A binder for this site has to cover small hydrophobic side chains and exposed backbone while coping with the aromatic and charged groups around them. The site spans helix, strand and the glycine-tipped tail of a MoaD/ThiS family protein from Chloroflexota, and the binder was a nanobody. Nothing here rests on binding measurements, since every structure and outcome was predicted.

The target sequence: MPIIRVSNVISYYTEKQTRFQVPGATALDAVRNAVEKFPQLKFHVFDNEGNLRRHINLFVNDVHVKELDGNDTPVGEEDVVRILAAAAGG

The starting nanobody: QVQLQESGGGLVQPGGSLRLSCAASGDISNIGAVGWYRQAPGHQRELVAVKYDDGIIYYTESVKGRFTISRDNARKMVYLQMNSLKPEDTAVYYCNALIEYRGGRPPTFYDYWGQGTQVTVSS

In silico complex, binder last:
Amino acid sequence: MPIIRVSNVISYYTEKQTRFQVPGATALDAVRNAVEKFPQLKFHVFDNEGNLRRHINLFVNDVHVKELDGNDTPVGEEDVVRILAAAAGG
Amino acid sequence: QVQLQESGGGLVQPGGSLRLSCAASGDISNIGAVGWYRQAPGHQRELVAVKYDDGIIYYTESVKGRFTISRDNARKMVYLQMNSLKPEDTAVYYCNALIEYRGGRPPTFYDYWGQGTQVTVSS
Repeated sequence: MPIIRVSNVISYYTEKQTRFQVPGATALDAVRNAVEKFPQLKFHVFDNEGNLRRHINLFVNDVHVKELDGNDTPVGEEDVVRILAAAAGG
Repeated sequence: QVQLQESGGGLVQPGGSLRLSCAASGDISNIGAVGWYRQAPGHQRELVAVKYDDGIIYYTESVKGRFTISRDNARKMVYLQMNSLKPEDTAVYYCNALIEYRGGRPPTFYDYWGQGTQVTVSS
């Protein structure tokens, strides 16, 4: 199972756990499964239409997904998906 | 309320260096990220560097190896060290801080921006 890491600000919504495992075949799948594990995270990371909020950025193994396959970047058991927040473009 | 004020811009020759500073004041609890953005005439504002609250740093490709973002939490300062400057680095540089307020559903993100400081790289 990929490992989710969240920033300190976001860990407020994951019961203060900054690192945990979830199933998922892509970066976005892993985020959706993190929301199933911690439902309060939904309001932080997704908008009302079910898309990632524009301030939310995903990294896989410390590489921003915009340099990879975007939110559909494949992930496996040894991969780390980070959920971070920054201004648009970040 | 958060206020950001940039300084350290100016005119420099190609190959030169500048250090930009950004002073933050006000309620800066729950900063998710700090960053530097730039806007050249006729272009949209673009990311230069961002430092996330977990310590991860991202640089846009054109500045990797030349620019370094840093933060001094005690002095409430954000810096951008710019080395090996090129004419294409000419722009107004803006400091940014992203702050989260947890009071609603969904939580609100606020972007705070400085007024900008001009950097001009020309012979």

Numbering runs sequentially along each chain and follows no antibody scheme. In the starting model, the nanobody's CDR2 lay across the target's strands at Phe59, Arg82 and Leu84, while CDR3 reached the target's Tyr13, His44 and His55. Each round mutated the template, meaning the best design so far, and was judged against it.

The first round paired Y52N with I56G in CDR2. Tyr52 had rested on the target's Phe59, Leu84, Ala85 and Ala86, and Ile56 on its Phe59, Arg82 and Leu84. By the model, the variant was far less likely to bind. It had no reliable placement, so new contacts could not be read. Both mutations removed bulk from over one hydrophobic patch, which probably left it poorly covered.

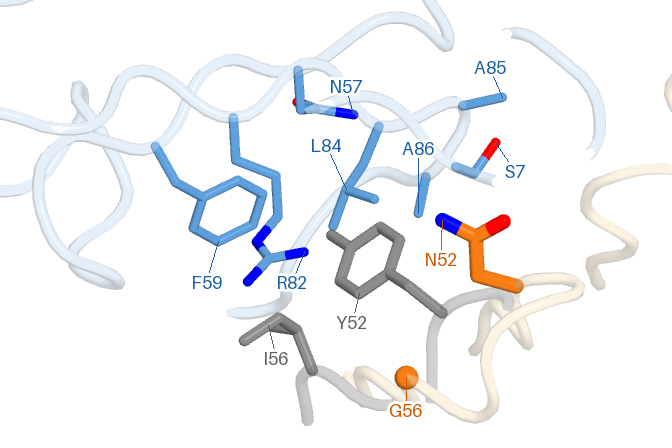
Y52N and I56G near the target's Phe59, Arg82 and Leu84, with old side chains gray, new ones orange and target residues blue. Here and below, any dashes link polar atoms that lie close in one sampled model; only those that persist from model to model count as bonds in the text.

Y52N came up again in round two, now with Y58S. Tyr58 had lain against the target's Phe59, His64 and Lys66 and hydrogen-bonded to its Glu67. The predicted chance of binding fell steeply, and the pose was again uncertain. Two rings flanking the target's Phe59 had become small polar groups at once, so neither mutation could be blamed alone.

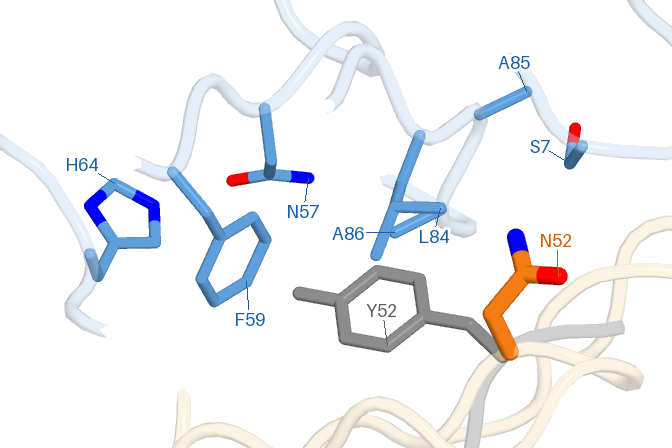
Y52N beside the target's Phe59, Leu84, Ala85 and Ala86.

Round three made a single mutation in CDR3, P106L, where the proline had leaned on the target's Phe43. The model rated this nanobody much less likely to bind and could not settle its position. Leucine is also hydrophobic, so the likelier loss was proline's restraint on the backbone, which may have shaped the loop.

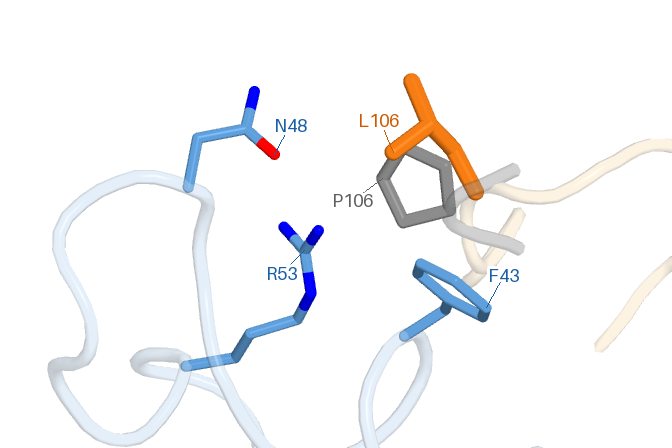
P106L with the target's Phe43, Asn48 and Arg53.

In round four, N96D altered a residue at the base of CDR3 that only grazed the target's Ala87. Binding became far less likely in the prediction, with no trustworthy complex. So faint a contact does not explain that, although a new charge may have been unwelcome in a partly enclosed spot.

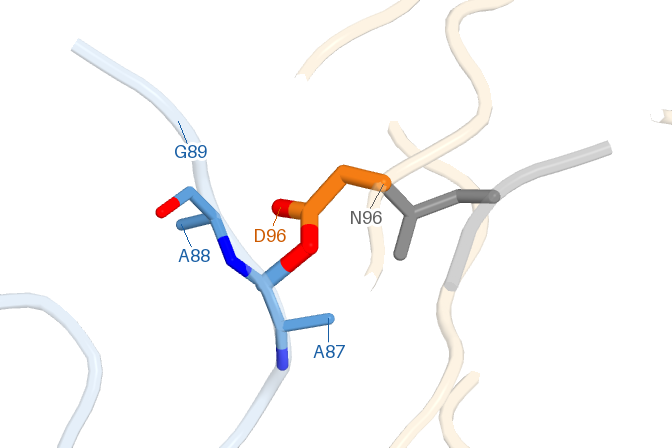
N96D near the target's Ala87, Ala88 and Gly89.

Round five combined Y52L, at the tyrosine over the strand patch, with D53E. Asp53 had hydrogen-bonded to the target's Ser7 side chain and to the backbone of its Asn8 and Val9. The pair was much less likely to bind, by the model, and no dependable pose emerged. Both mutations kept broad chemical character but changed shape. Leucine lacks a flat ring, and glutamate may overshoot hydrogen bonds suited to aspartate's reach.

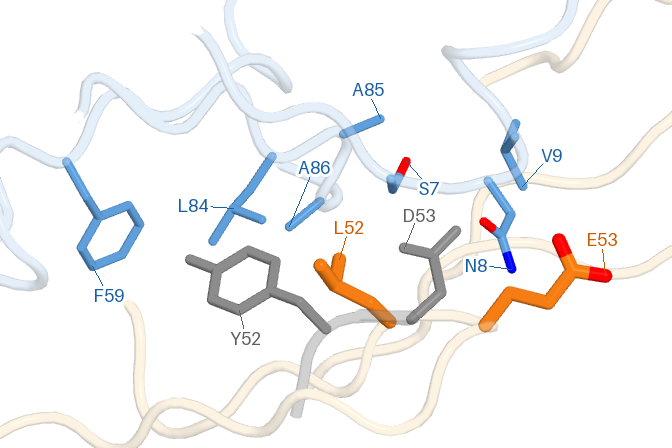
Y52L and D53E among the target's Ser7, Asn8, Val9, Phe59 and Leu84.

I31L and Y52M followed in round six. Ile31, in CDR1, had just brushed the target's Val9, while Tyr52 spanned the target from Phe59 to Ala86. The model put the odds of binding far below the template's and left the orientation unresolved. Flexible methionine may be a poor substitute for a rigid ring, though this round could not separate the two mutations.

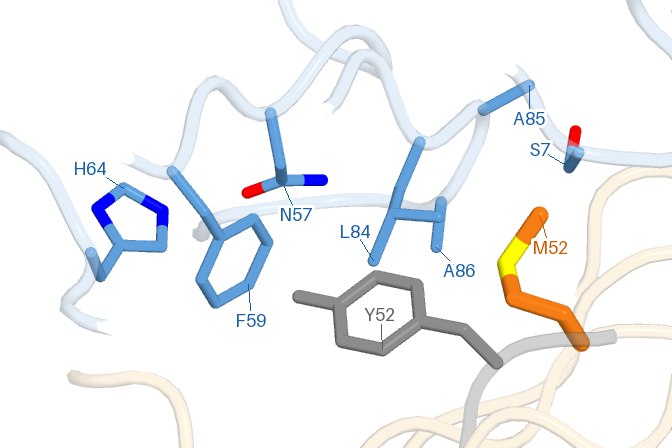
Y52M facing the target's Phe59, Leu84, Ala85 and Ala86.

Round seven brought A33L and R105S. Ala33 had sat against the target's Ala86, and Arg105 had lain along its Phe43. This variant was predicted to be less likely to bind, a plain drop, and its placement was unsure. Leucine may have crowded a space that fitted a methyl group, or serine may have given up useful contact with the ring.

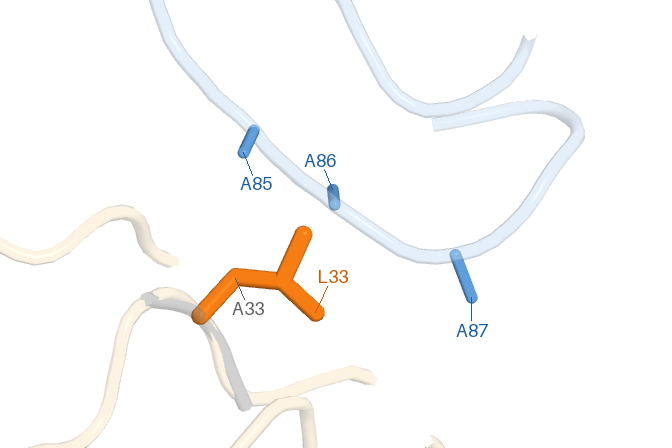
A33L overlaid on the template's pose, by the target's Ala85, Ala86 and Ala87.

In round eight, G32N accompanied Y52T. Gly32 had made only glancing contact with the target's Val9 and Ala85, next to the patch that Tyr52 covered. Modelled binding was far less likely, and the complex was too uncertain to interpret. Threonine probably could not reach across the patch, and asparagine added polar bulk near nonpolar groups. Every replacement of Tyr52 had fared badly, though always in company.

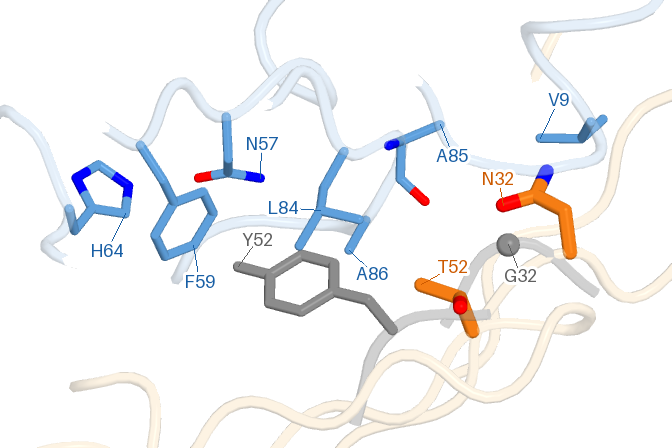
Y52T and G32N with the target's Val9, Phe59, Leu84 and Ala85.

Round nine tried Y58K with D111I. Tyr58 had met the target around Phe59 and Glu67, and Asp111 had hydrogen-bonded to the target's His55 while touching its Ala87. The model found the result much less likely to bind and offered no firm pose. Isoleucine cannot make that hydrogen bond, and lysine may have come near the target's Lys66 as well as its Glu67. Either could have contributed.

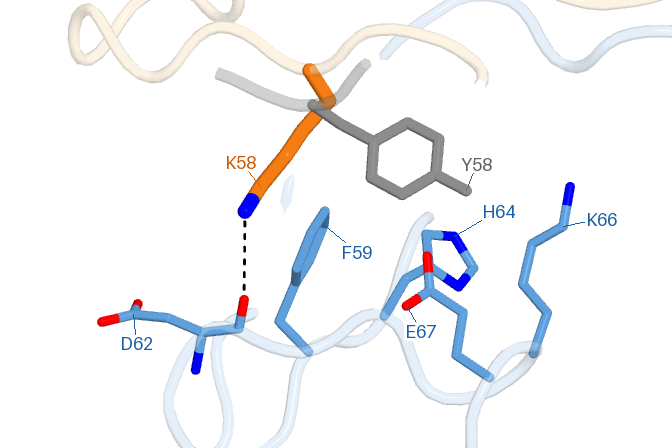
Y58K near the target's Phe59, His64, Lys66 and Glu67.

N96M stood alone in round ten, replacing the asparagine at the fringe of the target's Ala87. Once more the predicted likelihood of binding dropped sharply, without a credible arrangement. Since both a charged and a hydrophobic replacement had done this, asparagine's size and neutral amide may have mattered to the nanobody's own structure.

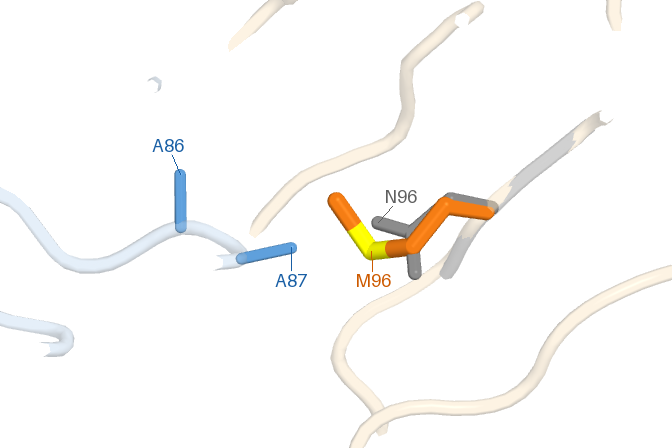
N96M superimposed on the template's pose, near the target's Ala86 and Ala87.

Round eleven removed two side chains with D53G and N96G. Asp53 had bonded to the target's Ser7 to Val9 stretch, whereas Asn96 scarcely reached its Ala87. By the model, binding was far less likely, and the docking was indeterminate. Glycine offers no side-chain hydrogen bonds and loosens the backbone, but the sensitivity of position 96 left the share of D53G unknown.

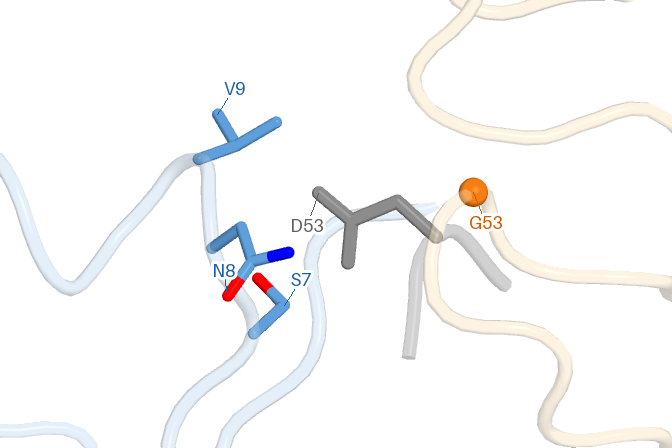
D53G opposite the target's Ser7, Asn8 and Val9.

Round twelve mutated CDR3 with L98D and F109Y. Leu98 had contacted the target's His55, Ala85 and Ala86, and Phe109 had nestled among its His44, Arg53, His55, Ile56 and Ala85. The variant came out much less likely to bind in the model, with no convincing pose. Burying a carboxylate against alanines is usually costly, and the added hydroxyl may also have lacked room.

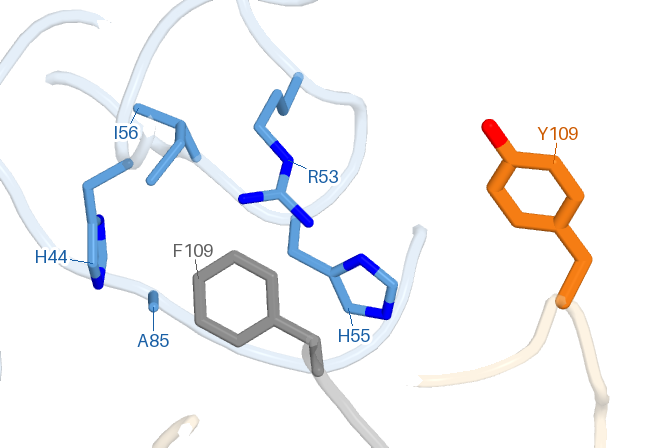
F109Y laid over the template's pose, among the target's His44, Arg53, His55, Ile56 and Ala85.

Round thirteen tested D111F, at the aspartate that bonded to the target's His55 and adjoined its Ala87. The computed prospect of binding was far poorer, and the nanobody found no well-defined position. As with the earlier isoleucine, a hydrophobic group had displaced a hydrogen-bonding one, and this time it did so alone. The histidine apparently needed a compact polar partner.

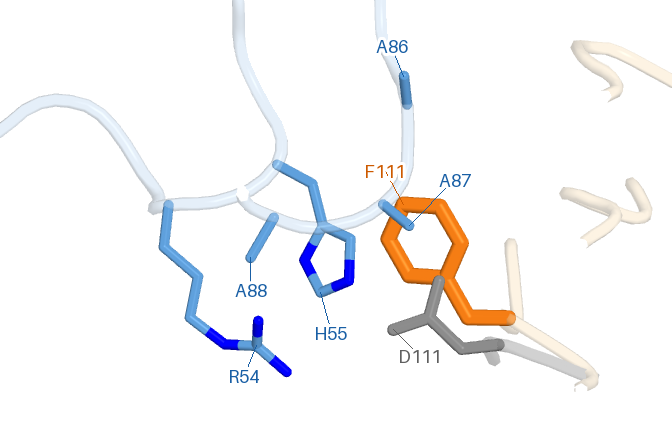
D111F overlaid on the template's pose, near the target's Arg54, His55 and Ala87.

L98G and P107L made up round fourteen. Leu98 had covered the target's His55, Ala85 and Ala86. Pro107 had touched its Tyr13, Phe43 and His44, with a backbone hydrogen bond to its Arg53. The model judged the pair far less likely to bind and gave no usable geometry. A cavity at position 98, a slacker loop, or both could account for that.

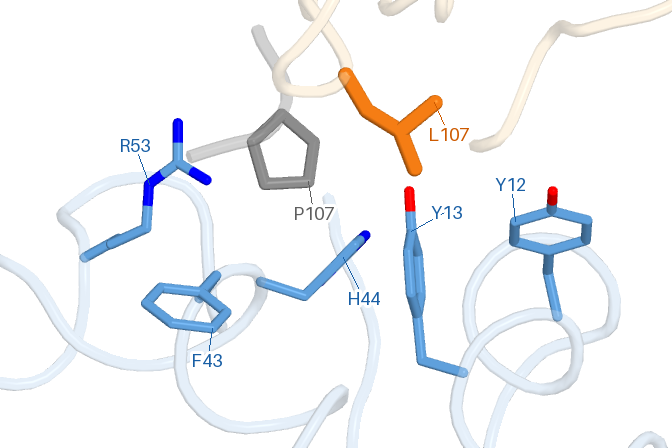
P107L placed on the template's pose, by the target's Tyr13, Phe43, His44 and Arg53.

Round fifteen joined Y58Q to E100F. Tyr58 had touched the target's Phe59, His64 and Lys66 and bonded to its Glu67, while Glu100 had hydrogen-bonded to the target's Tyr13 and His44. This variant was more likely to bind, by the model, and became the template. Gln58 kept only the contact with Phe59, and Phe100 settled against the target's Val9, Tyr12 and Tyr13.

Elsewhere, the nanobody's Asp54, Pro106 and Phe109 gained contact with the target's Leu84, His44 and Val9, respectively, while its Arg102 and Pro107 lost hydrogen bonds. A ring plausibly suited that hydrophobic helical face better than a carboxylate, but neither mutation was tested alone. Tyr58 was evidently dispensable in this setting.

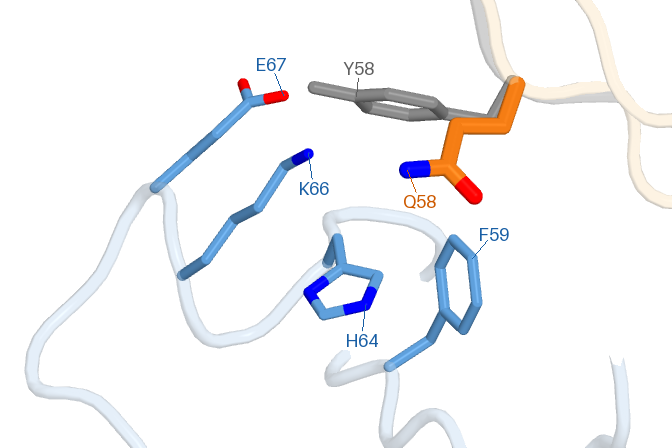
Y58Q beside the target's Phe59, His64, Lys66 and Glu67.

Round sixteen added a methyl group with G32A, where glycine had skimmed the target's Val9 and Ala85. The predicted likelihood of binding rose, and the mutation joined Y58Q and E100F in the template. Ala32 touched the same residues just as lightly. The nanobody's Phe100 gained the target's His44, while its Leu47, Pro106 and Phe109 lost contact with the target's Gly90, His44 and Val9, respectively. These shifts hardly explain the gain; alanine may have steadied CDR1 while remaining small enough to fit.

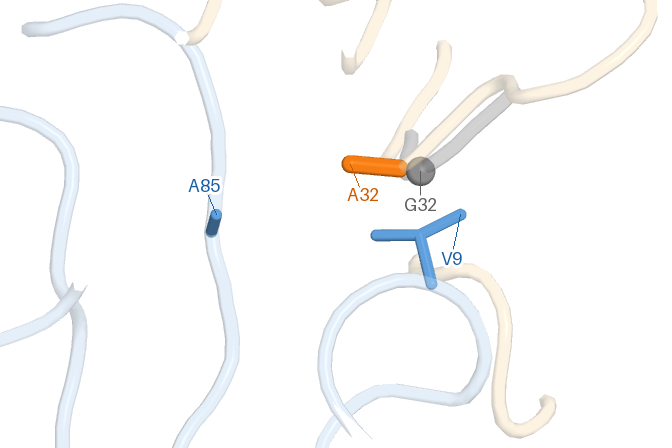
G32A next to the target's Val9 and Ala85.

In round seventeen, A32V and A33N enlarged neighboring alanines, the first lightly touching the target's Val9 and Ala85, the second resting on its Ala86. By the model, the variant was far less likely to bind. Val32 now pressed on the target's Val9, and Asn33 hydrogen-bonded to the backbone of its Ala85. However, the nanobody's Asp53 lost its hydrogen bonds to the target's Asn8, and its Tyr52 lost contact with the target's Asn57. The extra bulk probably nudged CDR2 out of place, costing more than the new contacts supplied.

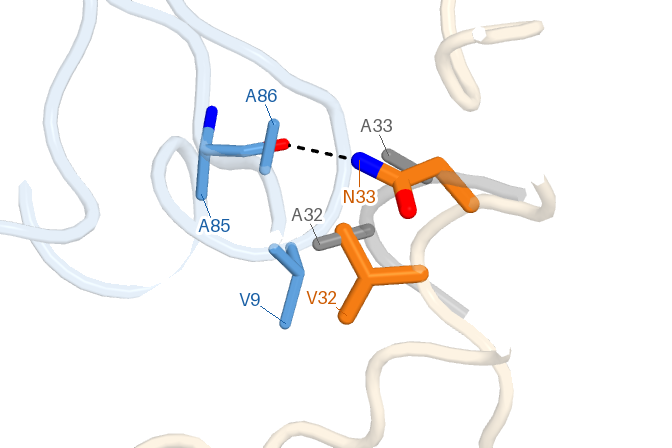
A32V and A33N against the target's Val9, Ala85 and Ala86.

Round eighteen tried I31L by itself, at the isoleucine on the edge of the target's Val9. The modelled likelihood of binding was essentially unchanged, and the template stayed. Leu31 made the same faint contact, and CDR3 contacts shuffled a little. The position seemed indifferent to this swap, which pointed to Y52M as the trouble in round six, although the template had since changed.

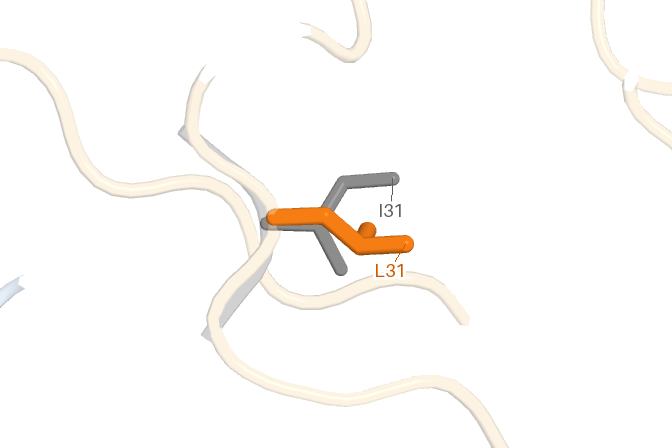
I31L, with no target residue close enough to be drawn.

The best design was the template from round sixteen, carrying G32A, Y58Q and E100F. By the model, it was far more likely to bind than the starting nanobody, and its interface was predicted with confidence.

Its sequence: QVQLQESGGGLVQPGGSLRLSCAASGDISNIAAVGWYRQAPGHQRELVAVKYDDGIIQYTESVKGRFTISRDNARKMVYLQMNSLKPEDTAVYYCNALIFYRGGRPPTFYDYWGQGTQVTVSS

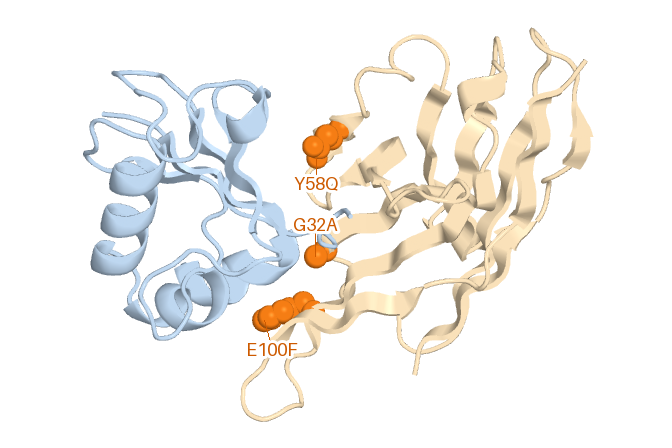
The whole final complex, with the target pale blue, the nanobody pale orange and side chains that differ from the start as orange spheres.

The predictions favor a binder that covers the target's Phe59, Leu84, Ala85 and Ala86 with an aromatic ring at position 52, supported by hydrophobic side chains at 56 and 98. They favor short acidic residues where polar partners wait: the nanobody's Asp53 at the target's Asn8 and Val9 backbone, its Asp54 at the target's Arg82, and its Asp111 at the target's His55. The nanobody's Phe100 and Phe109 supplied rings for the helical face around the target's Val9, Ile10 and Tyr13, and its framework Tyr37 and Trp113 held the target's tail at Ala87. Glutamine served at binder position 58, though its benefit was never separated from that of Phe100.

The predictions also favor alanine at binder positions 32 and 33, and keeping Asn96 and Pro106, which mattered more than their contacts suggested. They argue against extra bulk at that pair of alanines, a hydrophobic residue at 111 and, on the evidence of paired mutations, losing the ring at 52 or the leucine at 98.